The target is a HicB family antitoxin from a type II toxin-antitoxin system of Candidatus Woesebacteria. The site on it combines beta strands, a helix and nearby loops.

Target sequence: MSKIKPTKILHFNVLFEQDEDGYFVATVSNIPGCYTQGKTLEEAKQRIKEAIKVCLKDEKSCKRLEKIQRPNFIGFENITVQYA

The binder is a nanobody, which starts as: QVQLVESGGGLVQAGGSLKVSCAASGRGASRLALAWFRQAPGKEREFVSGIRRRGETGYADSVKGRFTISRDNTKNTVSLQMDSLKPEDTAVYYCAASQIFIPSPLWIELIEYWGQGTQVTVSS

Computed backbone of the complex, before any changes:
């Protein structure tokens, strides 16, 4: 195990989508309005981690995010509906 | 890399209006989230407003209802229309850009590109 200092472990659900230009866009359900992008999925993953860590530096944001931890993530599903 | 050039600053009387603009150029500039920050003498640089490529916006509480951010993706420009100006709005206004969009004071830590700033002075 590396020399990572012990910290609280917090869980975040991140949605990745690919836009019309092929970029990966990442959003965080627990942090409204937070977006990032990358030309690859890995870039988008790294950038959303950076964004989350910055948000956690604010004491009020950190306390709020701790209170809503441990969502039971089940999944996302695409539902097709025919319409006019 | 990306370059940001502000324009439109000046002197205006309290209650007046002013529009500042920023032109973004360089590889990848059209993809970036764009923001306005400001810095008054003796104070820290603070978030004013931000806008995504797709048009989602955010504002600092102190400017909500008075300032309007807009973006022209064909010209890669962002503008800030400032109405009902107060002497407290006096500051150097900086254009900023990032791959990350967090329309809040925390965003300053993740800004990748800064412009040189344009002075806005509101006289009482």
């Amino acid at each position: 195990m590396s020399k990572i200092k012990p910290t609280k472990i917090l869980h975040f659900n991140v949605l990745f989508e690919q836009d019309e230009d092929g970029y990966f866009v990442a959003t965080v359900s627990n942090i409204p309005g937070c977006y990032t992008q990358g030309k690859t999925l890995e870039e988008a993953k790294q950038r959303i981690k950076e964004a989350i860590k910055v948000c956690l530096k604010d004491e009020k944001s950190c306390k709020r995010l701790e209170k809503i931890q441990r969502p039971n993530f089940i999944g996302f599903e695409n539902i097709t509906v025919q319409y006019a | 890399q990306v370059q940001l050039v502000e324009s439109g600053g000046g002197l205006v009387q309290a209650g007046g209006s002013l529009k500042v603009s920023c032109a973004a150029s360089g590889r990848g500039a059209s993809r970036l989230a764009l923001a306005w920050f400001r810095q008054a003498p003796g104070k820290e640089r603070e978030f004013v407003s931000g806008i995504r490529r797709r048009g989602e916006t955010g504002y600092a509480d102190s400017v909500k209802g008075r300032f309007t951010i807009s973006r022209d993706n064909t010209k890669n420009t962002v503008s800030l229309q400032m109405d009902s100006l107060k002497p407290e709005d006096t500051a150097v206004y900086y254009c900023a850009a990032s791959q990350i969009f967090i329309p809040s004071p925390l965003w300053i830590e993740l800004i990748e590109y800064w412009g040189q700033g344009t002075q806005v002075t509101v006289s009482s």

Numbering runs sequentially along each chain rather than following an antibody scheme. All structures and changes in binding here are computed, not measured.

At the outset, the binder's CDR1 loop meets the target's Asp19, Asp21, Tyr23 and Gln37, while CDR2 lies by the target's Tyr35. CDR3 pairs with the Tyr35 strand and covers the target helix around Ala51, Val54 and Cys55. Each candidate is built on the running best, initially this starting design.

Following I102V, the predicted complex shows improved binding. In CDR3, the shorter valine keeps isoleucine's contacts with the target's Ala51 and Cys55. Next door, binder Ile100 gains contact with target Thr36, and binder Pro103 with target Ile31 and Cys34, suggesting that the loop settles more closely. This candidate becomes the running best.

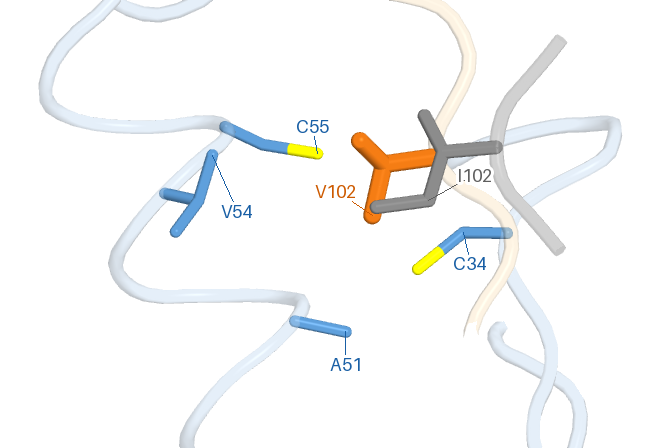
I102V, with the old side chain in gray, the new one in orange, and target Cys34, Ala51, Val54 and Cys55 in blue. The close-ups each come from a single predicted structure, whose polar contacts are dashed; only those that persist from model to model count as bonds in the text.

From what the model says, F101W with L106I likely diminishes binding. Tryptophan adds a hydrogen bond to the target's Gly33 backbone, while residue 106 trades target Lys57 and Asp58 for Val54. The binder's Val102 and Pro103 both lose packing, which may outweigh the gains. Neither mutation is kept.

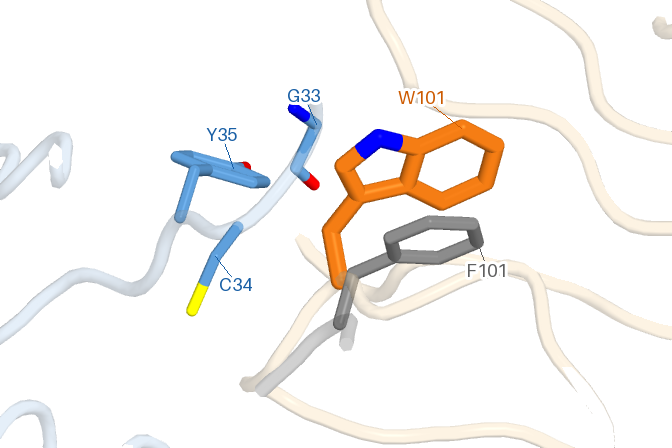
F101W beside target Gly33, Cys34 and Tyr35.

The F101H and V102A candidate is predicted to bind less strongly than the running best. Histidine preserves the backbone pairing with target Tyr35, but alanine gives up valine's packing on the helix and only grazes target Gly33 and Cys55. Salt bridges from CDR2 also disappear, so the cost may be spread widely.

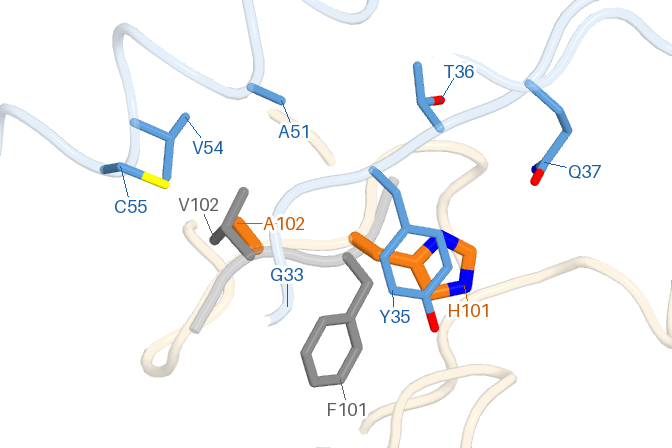
F101H and V102A, with target residues including Gly33, Tyr35, Ala51 and Cys55.

For R31Y with E109Y, computed binding is far lower. The binder's Arg31, in CDR1, had formed salt bridges with target Asp19 and Asp21, and its Glu109, in CDR3, with target Lys57. Neutral tyrosines cannot supply these charge pairs, although the candidate cannot be placed reliably enough to read its new contacts.

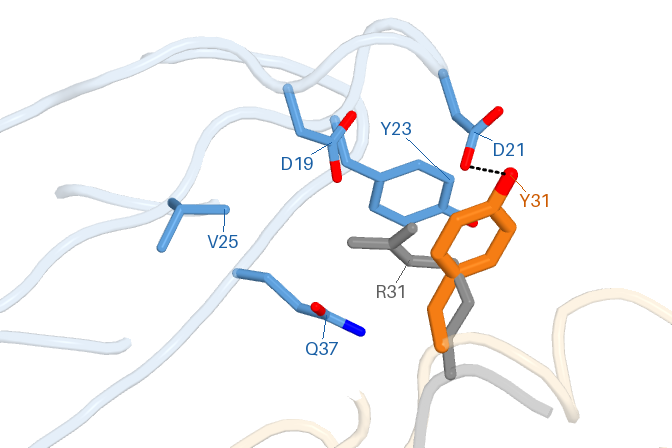
R31Y among target Asp19, Asp21, Tyr23, Val25 and Gln37.

Should R31Y and E109R be made together, recognition of the target is expected to deteriorate sharply. Again, no dependable binding arrangement emerges. Arginine would bring a positive charge toward target Lys57, but the shared R31Y is also a suspect, even though neither candidate isolates it.

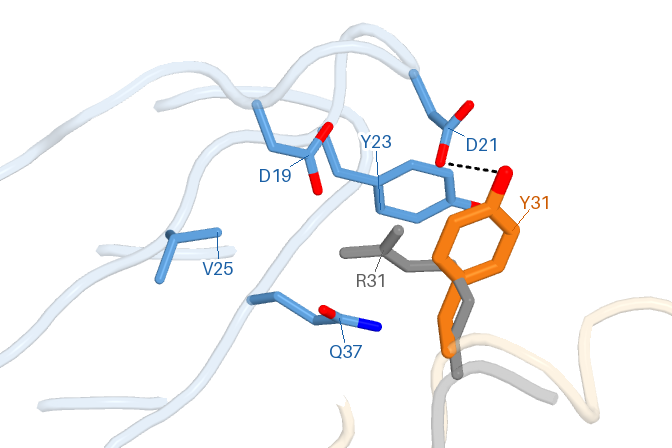
R31Y, with target residues including Asp19, Asp21 and Gln37.

Once Q99E and F101V are introduced, the modelled binder holds the target more tightly. Glutamate retains glutamine's hydrogen bonds with target Thr36 and Gln37 and still rests against target Arg47, whose positive charge may suit it. Valine, a good strand former, keeps the backbone pairing and packing with target Tyr35, so a ring appears unnecessary. Binder Pro103 also gains contact with target Gly33. Both mutations join I102V in the running best, their separate contributions unknown.

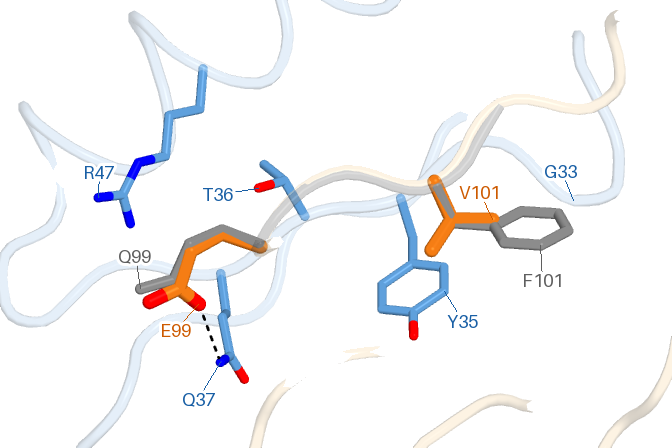
Q99E and F101V near target Gly33, Tyr35, Thr36, Gln37 and Arg47.

Following V101T and V102L, the complex shows greatly impaired predicted binding. Threonine gains a hydrogen bond to the target's Gly33 backbone but stops packing against Tyr35. Leucine keeps target Ala51 and exchanges Cys55 for Cys34 and Val54, while binder Ser104 loses its hydrogen bond to target Asp58. The altered polarity and shape may unseat the loop.

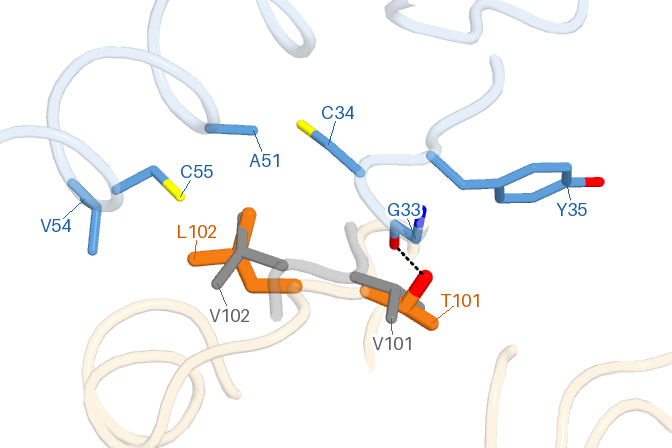
V101T and V102L, with target residues including Gly33, Tyr35, Ala51 and Val54.

According to the model, R52T with E112D likely has little effect on binding. In CDR2, threonine stays against target Tyr35 but loses arginine's contacts with Gly33. A new salt bridge from binder Glu99 to target Arg47 may compensate. Binder position 112 has no lasting target contact in either form, and the running best is unchanged.

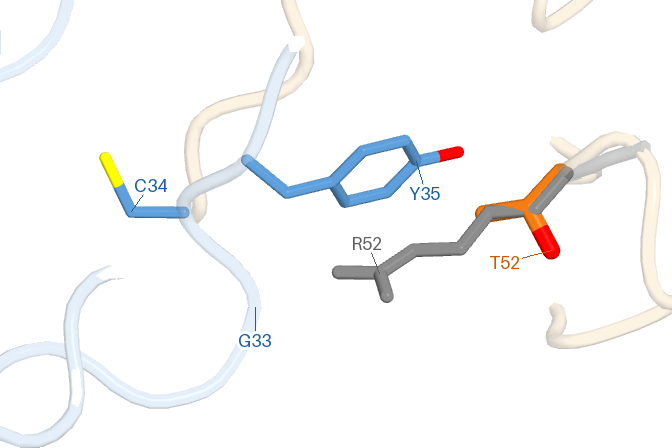
R52T beside target Gly33, Cys34 and Tyr35.

The P103G candidate is predicted to bind far less strongly than the running best. This CDR3 proline had nestled against target Ile31, Gly33 and Cys34. Glycine removes both the ring's surface and its restraint on the backbone. Either loss could matter, but the resulting structure is too uncertain to tell.

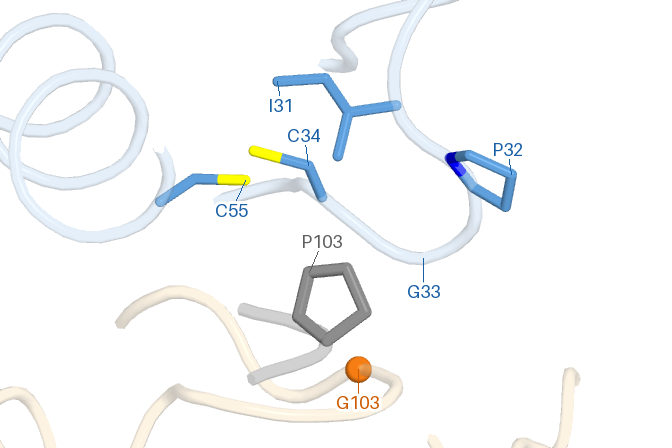
P103G near target Ile31, Pro32, Gly33, Cys34 and Cys55.

For V102T, modelled binding is lower. Threonine has nearly valine's shape, with a hydroxyl replacing a methyl, yet it only brushes target Ala51 and Cys55, where valine had packed. This largely nonpolar patch probably offers the hydroxyl little in return for shedding water. The bond from binder Ser104 to target Asp58 also goes.

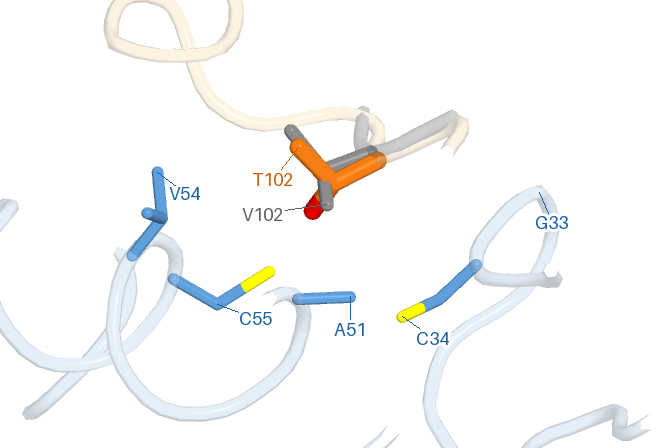
V102T among target Gly33, Cys34, Ala51, Val54 and Cys55.

Should L106Q and L110F be made in CDR3, predicted recognition deteriorates severely. Glutamine leaves target Lys57 and Asp58 for Val54, while phenylalanine spreads beyond Val54 onto Glu50 and Ala51. The binder's Arg52 and Ser104 lose hydrogen bonds, so broader coverage of the helix may come at the expense of fit elsewhere.

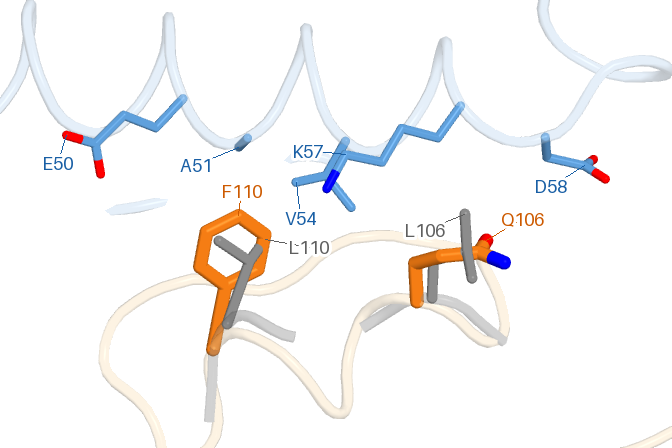
L106Q and L110F along target Glu50, Ala51, Val54, Lys57 and Asp58.

With I100L and P103Y in place, the binder is expected to hold the target much more loosely. Its Ile100 had lain against target Thr36, Arg47 and Ala51, between strand and helix. Leucine branches differently, and tyrosine replaces a compact proline with a bulky ring. Without a trustworthy placement, the contacts cannot say which matters.

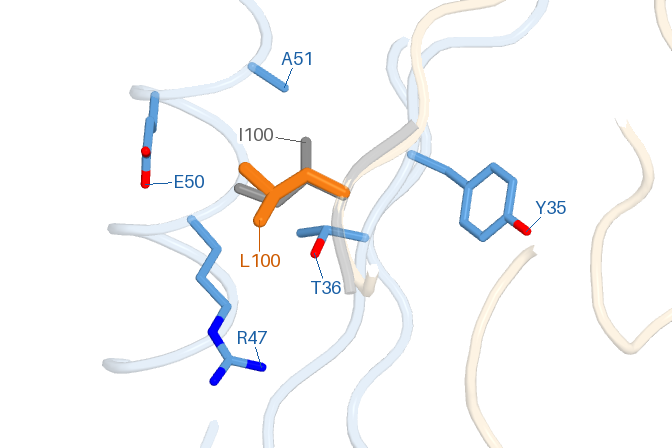
I100L near target Tyr35, Thr36, Arg47, Glu50 and Ala51.

Following P105I and E109R, the modelled complex shows impaired binding. Binder position 105 scarcely reaches target Asp58 before or after. The clearer change is at 109, where a salt bridge with target Lys57 becomes a close approach of positive charges, making repulsion the likelier explanation.

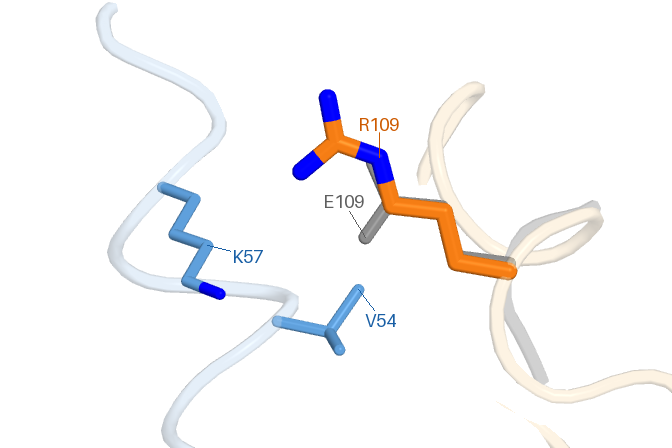
E109R beside target Val54 and Lys57.

From what the model says, R52Y with V102I likely enhances binding. Tyrosine gives up arginine's contacts with target Gly33 but keeps packing against Tyr35, with which binder Arg53 gains a backbone hydrogen bond. The restored isoleucine reaches target Val54 as well as Ala51 and Cys55. Since valine fared better earlier, either the preference at 102 depends on its neighbors or the tyrosine carries the gain. Both enter the running best, alongside Q99E and F101V.

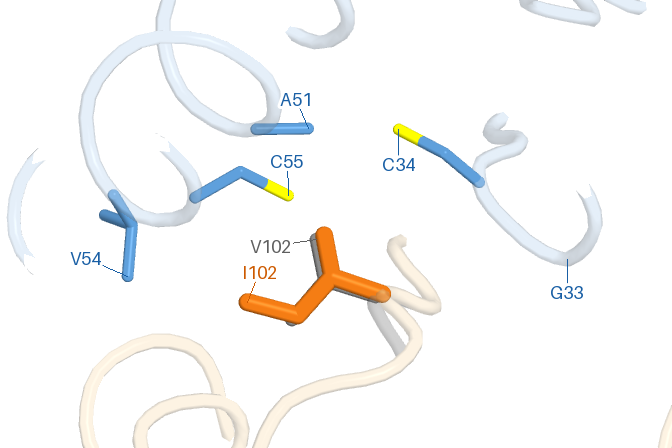
V102I among target Gly33, Cys34, Ala51, Val54 and Cys55.

The I102N candidate binds far less strongly than the running best in the prediction. Asparagine finds a hydrogen bond to the target's Ala51 backbone but forfeits the packing against Ala51, Val54 and Cys55, and binder Ser104 lets go of target Asp58. As with threonine, a polar group seems a poor substitute for hydrocarbon here.

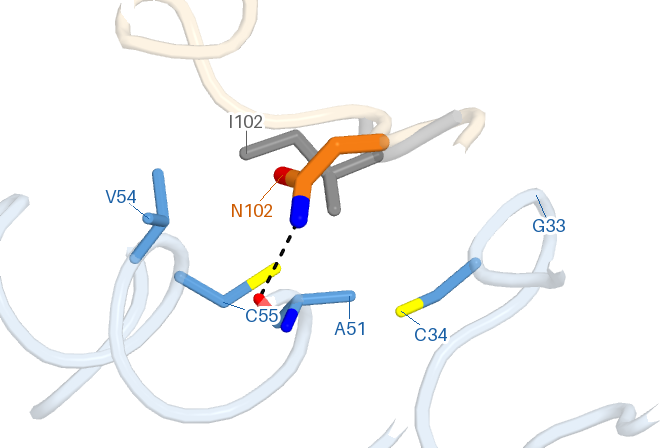
I102N near target Gly33, Cys34, Ala51, Val54 and Cys55.

For R31H, computed binding is lower. Histidine still touches target Tyr23 and makes hydrogen bonds with Asp21 and Gln37, but the salt bridges to Asp19 and Asp21 vanish. This lone mutation supports the idea that the target's acidic patch prefers arginine's reach and charge.

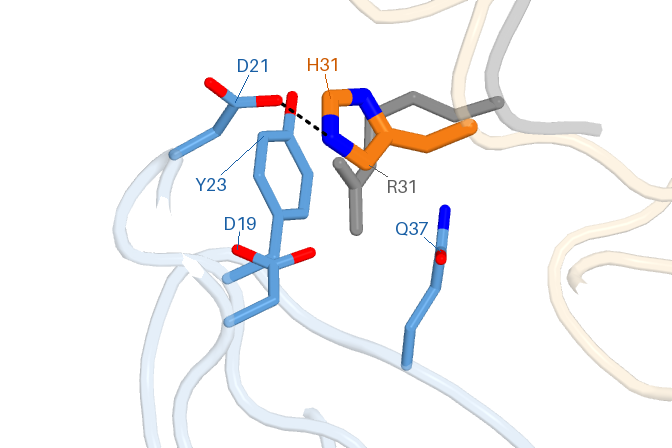
R31H facing target Asp19, Asp21, Tyr23 and Gln37.

Should S104K be made, recognition is predicted to deteriorate greatly. The small CDR3 serine had hydrogen-bonded to target Asp58. Lysine might seem a natural partner for that acid, but it apparently overshoots, bonding to target Ser61 and bringing its charge close to the positive Arg64.

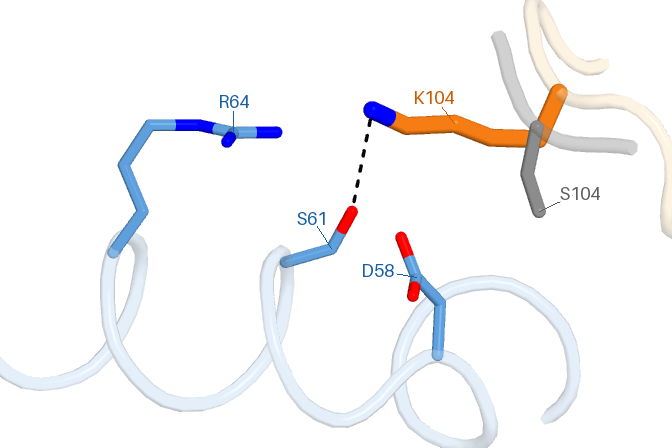
S104K near target Asp58, Ser61 and Arg64.

Once S104H and P105N are introduced, the modelled binder holds the target far more loosely. Histidine loses the bond to target Asp58 and merely skims Cys55, while asparagine finds no stable partner. Losing serine's bond is a plausible cause, though removing proline may also loosen the loop.

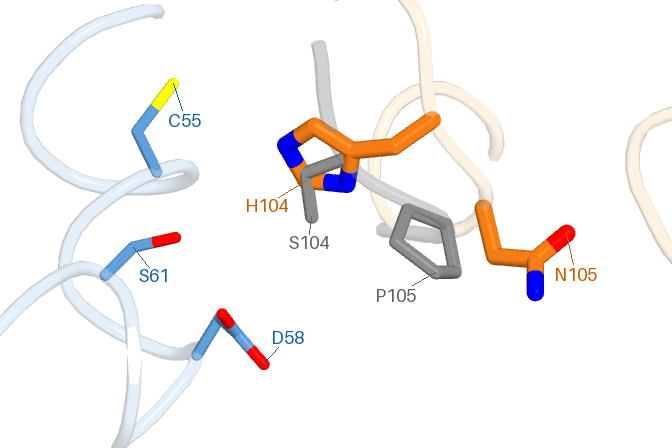
S104H and P105N beside target Cys55, Asp58 and Ser61.

Following R53D, the predicted complex shows impaired binding. In CDR2, aspartate keeps arginine's packing and backbone hydrogen bond with target Tyr35, and even adds another bond to it. The contacts do not explain the decline, and the mutation is dropped.

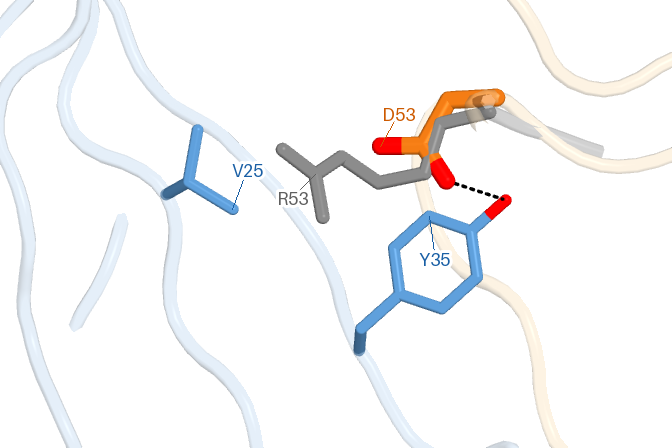
R53D beside target Val25 and Tyr35.

The best design overall carries R52Y, Q99E and F101V, with position 102 back at its original isoleucine. It is predicted to bind far better than the start, with moderate confidence in the modelled interface.

Final sequence: QVQLVESGGGLVQAGGSLKVSCAASGRGASRLALAWFRQAPGKEREFVSGIYRRGETGYADSVKGRFTISRDNTKNTVSLQMDSLKPEDTAVYYCAASEIVIPSPLWIELIEYWGQGTQVTVSS

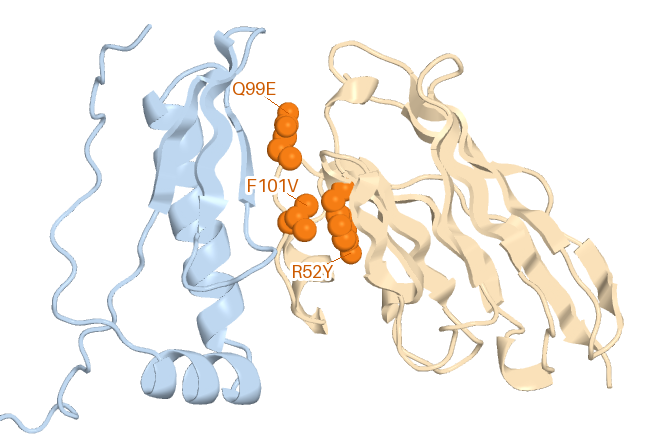
The final complex, with the target in pale blue, the binder in pale orange, and the side chains changed by R52Y, Q99E and F101V as orange spheres.

For this target, the predictions favor a CDR3 that pairs its backbone with target Tyr35 and lays nonpolar side chains on the helix. On the binder, that means Ile100 between strand and helix, valine or isoleucine at 102, and Pro103 against the target's Ile31 to Cys34 loop, with Leu106 and Leu110 resting on the helix. Glutamate at 99 and a compact valine at 101 are favored as a pair. In CDR2, Tyr52, tested only together with Ile102, and Arg53 sit against target Tyr35.

Around that core, the predictions favor matched polar partners: binder Arg31 for target Asp19 and Asp21, a small Ser104 for target Asp58, and Glu109 for target Lys57. They argue against polar residues at binder position 102, glycine at 103, large side chains at 104, and giving up the positive charge at 31 or reversing it at 53. On the weaker evidence of paired mutations, they also discourage alanine or leucine at 102, replacing the leucines at 106 and 110, and putting a positive charge at 109.